Client: A tyrosine stands on a strand of this site, beside a phenylalanine and a glycine, with acidic helices nearby. The target is a PqqD family protein from Gemmatimonadales: MNSDASLPVANPSVIFRELPEGGVIFSTVDEVYFGLNEVGARVWTLLPPVSRTFGEVVAALRAAYPDVDAEVIRTDVAELLAELERHGLLIGAGVPAAASAAREPQPR

The starting antibody Fv is: VH: QVQLVESGGGVVQPGRSLRLSCASSGFTFSRFNMHWVRQPPGKGLEWVAFIDHFAYKTYYSDSVKGRFTISRDNSKNTVYLQMNSLRAEDTALYYCARDDSRGLLIDGLDYWGQGTLVTVSS VL: EIVLTQSPSSLSASVQDRVTITCRASQVIYQLLAWFQQKPGKAPKLLIYAASNLQSGVPSRFRGSGSGTDFTLTISSLQPEDFATYYCQQSLQQTSTFGGGTKVDIK

Predicted structure:
């Protein structure tokens, strides 16, 4: 995902709760929880409208984790966004709800 | 094929040290968090330590904090547990386990090694 | 520390029985709970993650349910290979914990 890529947005059907060591996302449609570790929760809190582009999220994480290689940060954020989208927790601009709901969860 | 192989266990006297190793293969080690979990003979599982892949943060159970140190060497695909000031209650089979949290999502411990036995006795 | 209390600590059941094992957390852990099976002399095997998701390769007779503080592992039709000890684990806190285990003996 390039720096100028627009970020997906949180699916309005989910509820996020920040915790001291991470976060949880509840899908109200599927009635399922997802756990985020500390870094994943930080990425979630940076989603639109806080950040507009992928590069802005990466920059915020580089500032928070200056000893972590920038390419590790980019790769981890891109993978997280893809997994959240695969689970229907994120939606892109203009994506119809029916198309986004067709995704099947995959075990990791 | 994912494999985790622990080594370095043995019989030691109280107050001594041991260093356990867990060699991994069949996956991109640098992308996964790693845990140590122990099981005293005839007893249940006890979580021991955690190291993340991202910021290399470490966490320890209260029973080992200050005595044990988890570390990793991604160039060798290996996680370590340095065990200092060993006590009789540290006697256990020590497993390493992979944490499938690649996308920073919390998930389960999906692959475990066979364990290495540590016996602490006078 | 989050304490996980499993019950019962042991049970005996016949092949084809429905078996239910519970795990109760001392505080809300949402769905951040996993179930493991351990046979004698073997490493634990992940059965269920995130309370209800079946791990790949695990038979569909295993089912996890619950959220919050009360969780259940159900084996819908017990098989001879299901003789084992079962553990729950929470991962809400980075200082993770396991339940005390439930030993399932086949009559």
């Amino acid at each position: 995902m390039n720096s100028d890529a627009s970020l997906p947005v949180a699916n309005p059907s989910v509820i996020f709760r920040e915790l001291p060591e991470g976060g949880v996302i509840f899908s109200t449609v599927d009635e399922v929880y997802f756990g985020l570790n500390e870094v994943g929760a930080r990425v979630w809190t940076l989603l639109p409208p806080v950040s507009r582009t992928f590069g802005e999220v990466v920059a915020a994480l580089r500032a928070a984790y200056p000893d972590v290689d920038a390419e590790v940060i980019r790769t981890d954020v891109a993978e997280l966004l893809a997994e959240l989208e695969r689970h229907g927790l994120l939606i892109g601009a203009g994506v119809p709800a029916a198309a986004s709901a067709a995704r099947e969860p995959q075990p990791r | 094929q994912v494999q985790l192989v622990e080594s370095g266990g043995g019989v030691v006297q109280p107050g001594r040290s041991l260093r356990l190793s867990c060699a991994s293969s069949g996956f991109t080690f640098s992308r996964f968090n790693m845990h140590w979990v122990r099981q005293p003979p005839g007893k249940g599982l006890e979580w021991v330590a955690f190291i993340d892949h991202f910021a290399y943060k470490t966490y320890y159970s209260d029973s080992v904090k200050g005595r044990f140190t988890i570390s990793r060497d991604n160039s060798k695909n290996t996680v370590y547990l340095q065990m200092n000031s060993l006590r009789a209650e540290d006697t256990a089979l020590y497993y390493c386990a992979r944490d499938d949290s690649r996308g920073l999502l919390i998930d389960g411990l999906d692959y475990w090694g066979q364990g290495t036995l540590v016996t602490v006795s006078s | 520390e989050i304490v996980l209390t499993q019950s019962p600590s042991s049970l005996s059941a016949s092949v084809q029985d429905r078996v239910t094992i519970t795990c109760r957390a001392s505080q809300v852990i949402y769905q951040l709970l996993a179930w493991f099976q351990q046979k004698p002399g073997k490493a634990p095997k992940l059965l269920i993650y995130a309370a209800s998701n079946l791990q790949s390769g695990v038979p569909s007779r295993f089912r996890g349910s619950g959220s919050g503080t009360d969780f259940t592992l159900t084996i819908s039709s017990l098989q001879p290979e299901d003789f084992a000890t079962y553990y729950c684990q929470q991962s809400l806190q980075q200082t993770s914990t396991f339940g005390g285990g439930t030993k399932v003996d086949i009559k």

How does it sit?

Consultant: All structures and binding outcomes here are computational estimates, and none has been measured. Numbering is sequential along each chain, and residues without VH or VL are the target's. That tyrosine, Tyr33, meets VL Tyr30 and VL Gln31. VH Phe54 lies against Val39, Tyr65, Val68 and Ile73, VH His53 hydrogen-bonds to Asp76, and VH Leu105 covers Gly35 and Leu36.

Client: What about isoleucine in place of VH Asp100, tyrosine in place of VH Arg102 and serine in place of VH Leu104?

Consultant: Computed binding goes down sharply. VH Ser104 gains hydrogen bonds to Asn37 and Gly40, VH Tyr102 reaches Gln106, and VH Ile100 has no steady partner. However, VH Phe54 loses Tyr65 and Ile73, which may outweigh those gains.

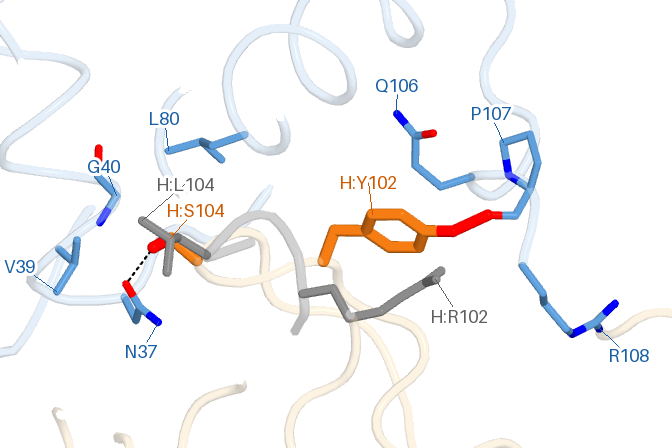
Serine in place of VH Leu104 and tyrosine in place of VH Arg102 near Asn37 and Gln106, with old side chains gray, new ones orange and target residues blue. Only one of the repeated predictions is pictured each time, with dashes for its possible hydrogen bonds; a bond that most other predictions lack is treated as absent in the text.

Client: Histidine in place of VH Phe54, with glutamate in place of VH Asp107?

Consultant: The calculation disfavors the pair. The histidine meets only Val72, giving up the phenylalanine's hydrophobic patch. VH Glu107 keeps a salt bridge to Arg108 but approaches the like-charged Glu83. Either could hurt.

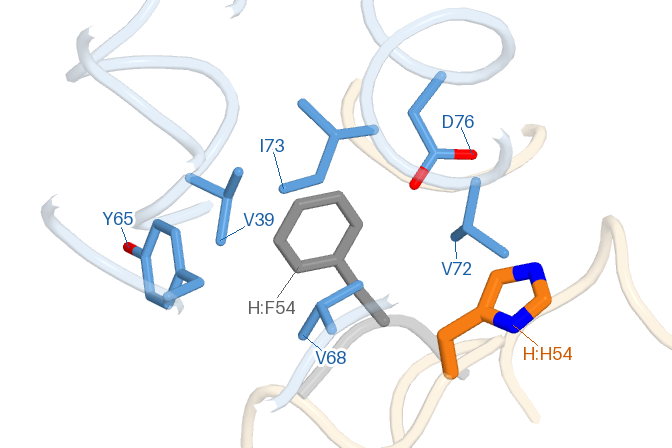
Histidine in place of VH Phe54, with Val39, Tyr65, Val72 and Ile73.

Client: Asparagine in place of VH Phe54, glycine in place of VH Tyr59 and isoleucine in place of VL Leu92?

Consultant: This variant is predicted to impair binding. VH Asn54 hydrogen-bonds to Asp76, seemingly a poor trade for the ring's nonpolar contacts. VH Gly59 drops a faint contact with Glu38, while VL Ile92 settles against Leu19.

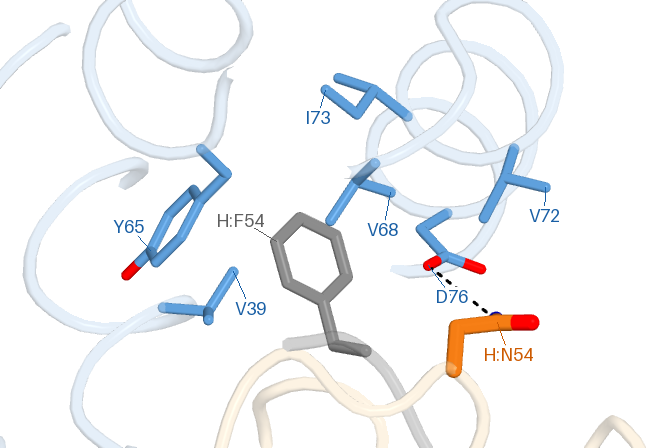
Asparagine in place of VH Phe54, with Val39, Val72 and Asp76.

Client: Glutamate in place of VH Asp100, glutamine in place of VH Leu104 and arginine in place of VL Tyr30?

Consultant: They are predicted to destabilize the complex severely. The aromatic ring that met Val24 and Tyr33 is gone, but the modelled placement is too uncertain for contacts to explain the result.

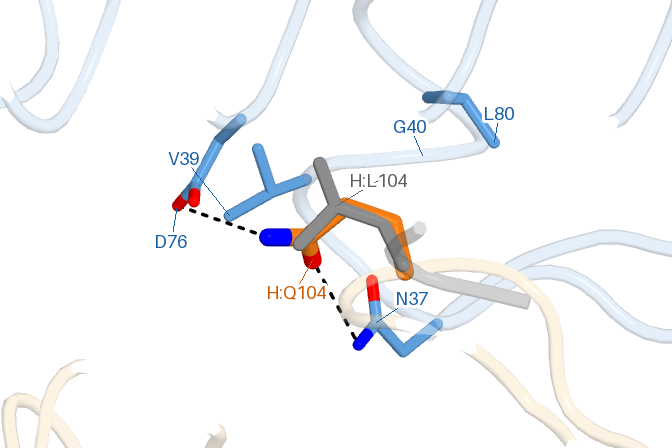
Glutamine in place of VH Leu104, with Asn37, Asp76 and Leu80.

Client: Leucine in place of VH Ala55, tyrosine in place of VH Lys57 and methionine in place of VL Tyr30?

Consultant: Computed binding falls. The Fv shifts, and although VH Leu55 adds Val68, the salt bridge from VH Lys57 to Glu38 disappears. VL Met30 loses Tyr33 and only grazes Leu19 and Val24.

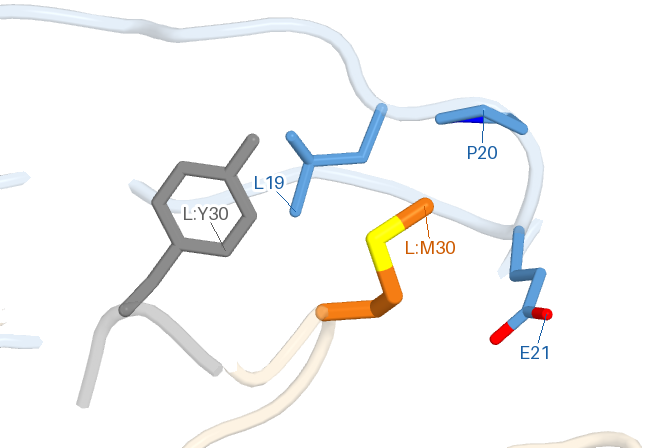
Methionine in place of VL Tyr30 near Leu19 and Glu21, with the old binder overlaid on the new pose.

Client: Glycine in place of VH Leu104, tyrosine in place of VH Asp107 and glutamine in place of VL Leu32?

Consultant: The calculation strongly favors this variant, and it becomes the best design so far. The Fv repositions, and VH Gly104 forms a backbone-to-backbone hydrogen bond with Asn37, where the leucine made only glancing contacts. VH Tyr107 trades the Arg108 salt bridge for hydrogen bonds to Glu83 and His87, while VL Gln32 loosens contact with Gly35. A closer-fitting CDR-H3 may explain the gain, though the mutations share the credit.

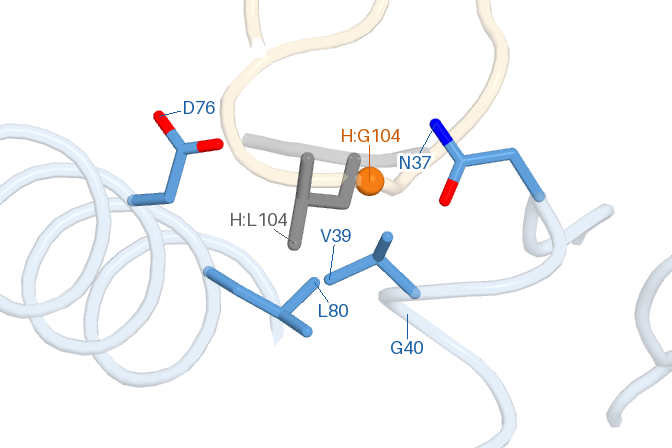
Glycine in place of VH Leu104, with Asn37, Gly40 and Leu80.

Client: On that design, alanine in place of VH His53, phenylalanine in place of VH Leu105 and valine in place of VL Tyr30?

Consultant: Together they are predicted to impair binding greatly. VH Phe105 reaches more of the surface around Leu36, and VL Val30 swaps Arg17 for Val24. But VH Ala53 cannot hydrogen-bond to Asp76, and VH Phe54 loses Ile73, both plausible costs.

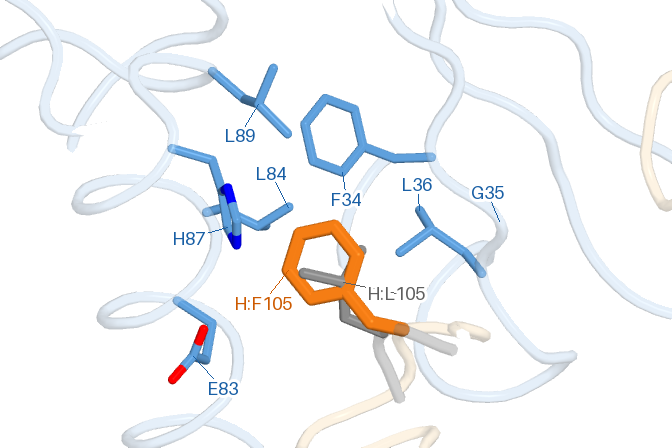
Phenylalanine in place of VH Leu105, with Phe34, Leu36, Leu84 and His87.

Client: Leucine in place of VH Arg102, histidine in place of VH Gly103 and valine in place of VL Gln31?

Consultant: Computed binding drops steeply. VH Leu102 gives up the arginine's contacts with Glu79 and Glu83. VH His103 hydrogen-bonds to Glu79, as the glycine's backbone did, and VL Val31 keeps Tyr33. VH Arg31 also loses Thr75 and Asp76, so the added bulk may disturb the fit along that helix.

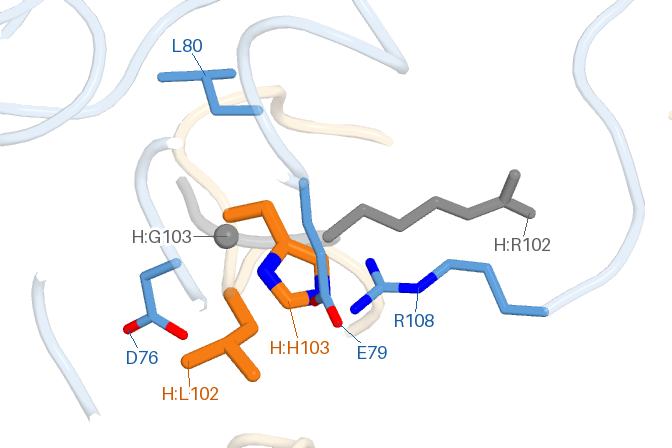
Leucine in place of VH Arg102 and histidine in place of VH Gly103 near Asp76 and Glu79, with the old binder overlaid on the new pose.

Client: Asparagine in place of VL Gln94?

Consultant: Predicted binding is essentially unchanged, so the glutamine stays. The shorter amide keeps the backbone hydrogen bond to Glu21 and adds another, to no evident benefit.

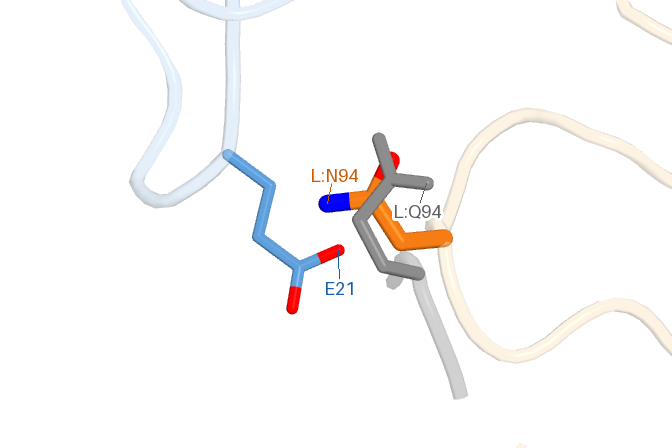
Asparagine in place of VL Gln94, with Glu21.

Client: Tyrosine in place of VH His53, asparagine in place of VH Ser101 and threonine in place of VL Tyr30?

Consultant: That combination is predicted to destabilize the complex. VH Tyr53 still bonds to Asp76, and VH Asn101 remains marginal. VL Thr30 moves from Arg17 and Leu19 to Tyr33 and Phe34 as the Fv shifts. The likely cost is that VH Gly104 and VH Ile106 lose their backbone bonds to Asn37 and Gly35.

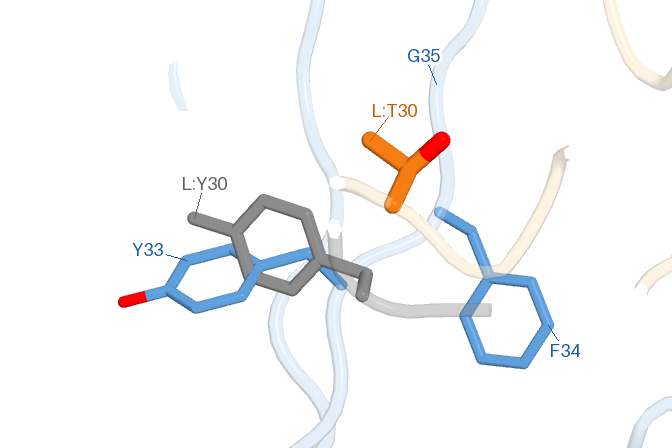
Threonine in place of VL Tyr30 near Tyr33 and Phe34, with the old binder overlaid on the new pose.

Client: Arginine in place of VH Ala55 and valine in place of VH Arg102?

Consultant: Computed binding goes up, making this the best design so far. VH Arg55 reaches Tyr65 and Val68, where alanine hardly made contact. VH Val102 forfeits the Glu83 salt bridge but stays against Glu79 and Glu83, and no longer brings positive charge near Arg86. Either mutation may be responsible.

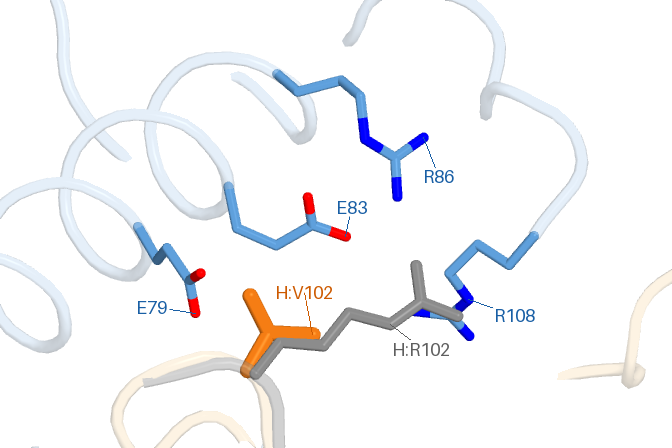
Valine in place of VH Arg102, with Glu79, Glu83 and Arg86.

Client: Adding isoleucine in place of VH Leu109?

Consultant: It is predicted to stabilize the complex and joins the best design so far. Neither side chain steadily touches the target, so the effect is presumably indirect, perhaps through loop shape. VL Tyr30 exchanges Arg17 for Tyr33, and VL Gln31 gains Val32 and a hydrogen bond to Tyr33's backbone.

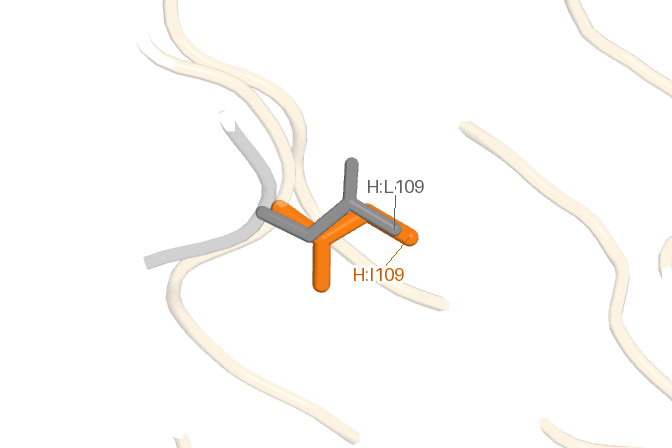
Isoleucine in place of VH Leu109, with no target residue close enough to draw.

Client: Serine in place of VH Phe54, threonine in place of VH Ser101 and glutamate in place of VH Gly103?

Consultant: These are disfavored by the calculation. VH Ser54 bonds to Asp76 but vacates the hydrophobic patch, and VH Thr101 has no steady contact. VH Glu103 bonds to Asn37 yet presses against Asp76, probably an awkward neighbour for an acid.

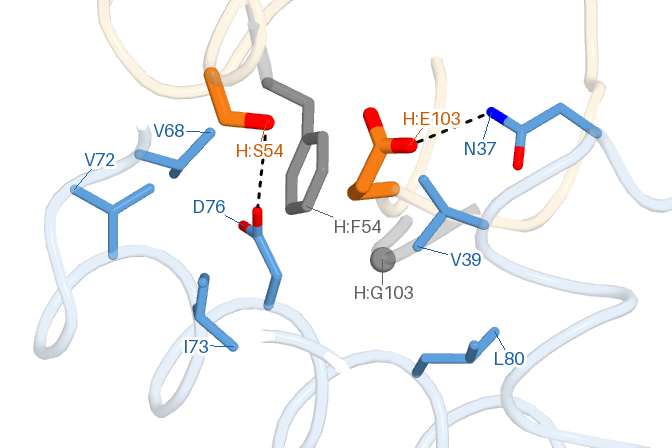
Serine in place of VH Phe54 and glutamate in place of VH Gly103, with Asn37, Val39 and Asp76.

Client: And restoring leucine in place of VH Gly104?

Consultant: Computed binding goes down. The Asn37 backbone bond survives, and the leucine adds contacts with Val39, Gly40, Asp76 and Leu80. But VH Val102 loses Glu79, VH Leu105 loses Phe34, and VH Tyr107 sits less snugly against Glu83. This lone mutation suggests that glycine lets its neighbours seat properly.

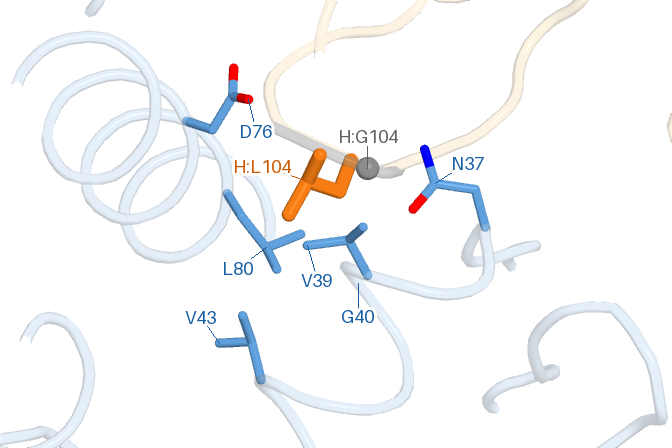
Leucine in place of VH Gly104, with Asn37, Val39, Asp76 and Leu80.

Client: Glutamate in place of VH Gly104, lysine in place of VH Ile106 and asparagine in place of VH Tyr107?

Consultant: The calculation heavily disfavors them. The backbone bonds persist, but VH Glu104 brings negative charge near Asp76, VH Lys106 loses Leu36, and VH Asn107 lacks the tyrosine's bonds to Glu83 and His87.

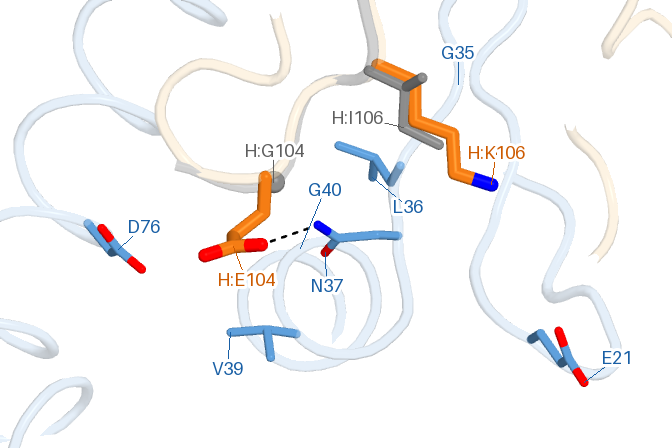
Glutamate in place of VH Gly104 and lysine in place of VH Ile106, with Gly35, Asn37 and Asp76.

Client: Arginine in place of VL Gln94?

Consultant: Computed binding holds about level, and the mutation is not kept. Both side chains merely brush Glu21 and Asn37, and the new charge forms no salt bridge.

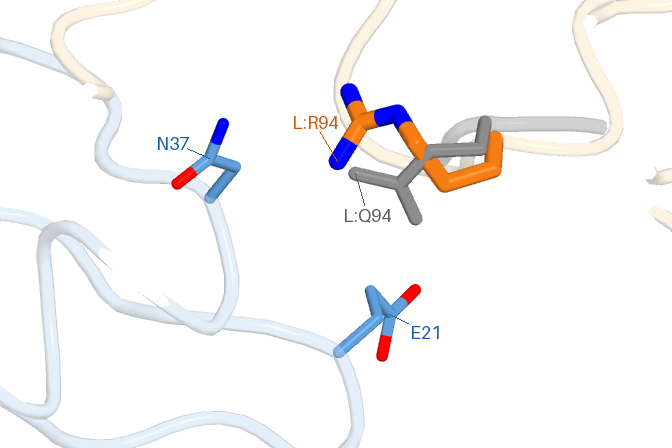
Arginine in place of VL Gln94, with Glu21 and Asn37.

Client: Phenylalanine in place of VH His53, isoleucine in place of VH Phe54 and tyrosine in place of VL Leu92?

Consultant: This variant is predicted to impair binding badly. VH Phe53 has no side-chain donor for Asp76, and VH Ile54, though hydrophobic, misses Tyr65 and Ile73. VL Tyr92 gains Leu19, while VL Tyr30 loses Val24 and Tyr33.

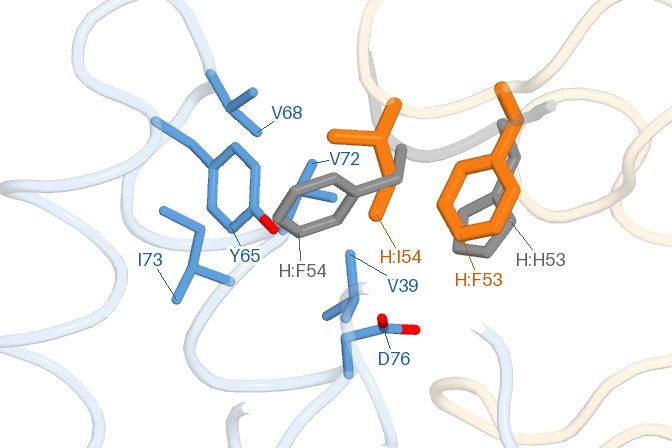
Isoleucine in place of VH Phe54 and phenylalanine in place of VH His53, with Val39, Tyr65, Ile73 and Asp76.

Client: Which design comes out best overall?

Consultant: The one carrying VH Arg55, VH Val102, VH Gly104, VH Tyr107, VH Ile109 and VL Gln32. Its modelled interface is confident, and its predicted binding is far better than the start's: VH: QVQLVESGGGVVQPGRSLRLSCASSGFTFSRFNMHWVRQPPGKGLEWVAFIDHFRYKTYYSDSVKGRFTISRDNSKNTVYLQMNSLRAEDTALYYCARDDSVGGLIYGIDYWGQGTLVTVSS VL: EIVLTQSPSSLSASVQDRVTITCRASQVIYQQLAWFQQKPGKAPKLLIYAASNLQSGVPSRFRGSGSGTDFTLTISSLQPEDFATYYCQQSLQQTSTFGGGTKVDIK

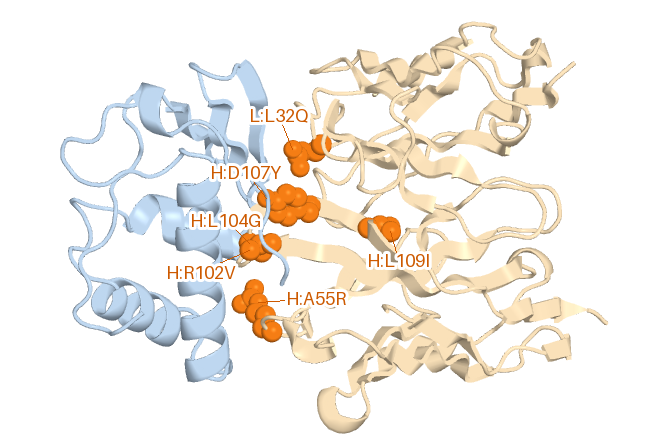
The whole final complex, with the target pale blue, the binder pale orange and side chains that differ from the start as orange spheres.

Client: So what does this target want?

Consultant: The predictions favor a CDR-H3 that bonds backbone to backbone with Gly35 and Asn37, using glycine at VH 104 and hydrophobic side chains at VH 105 and 106 over Leu36. They support isoleucine behind the interface at VH 109. Tyrosine at VH 107 for Glu83 and His87, valine at VH 102 and arginine at VH 55 also appear suitable, though each arrives with other mutations.

They favor keeping VH Phe54 on the hydrophobic patch, VH His53 at Asp76 and VL Tyr30 beside Tyr33, since every variant replacing one fares worse, albeit in combination. Positive side chains at VH 31, 55 and 57 complement Asp76, Glu79 and Glu38, while VL 94 seems tolerant. The predictions argue against bulk at VH 103 or 104, acids near Asp76, and trading aromatic packing for an extra hydrogen bond.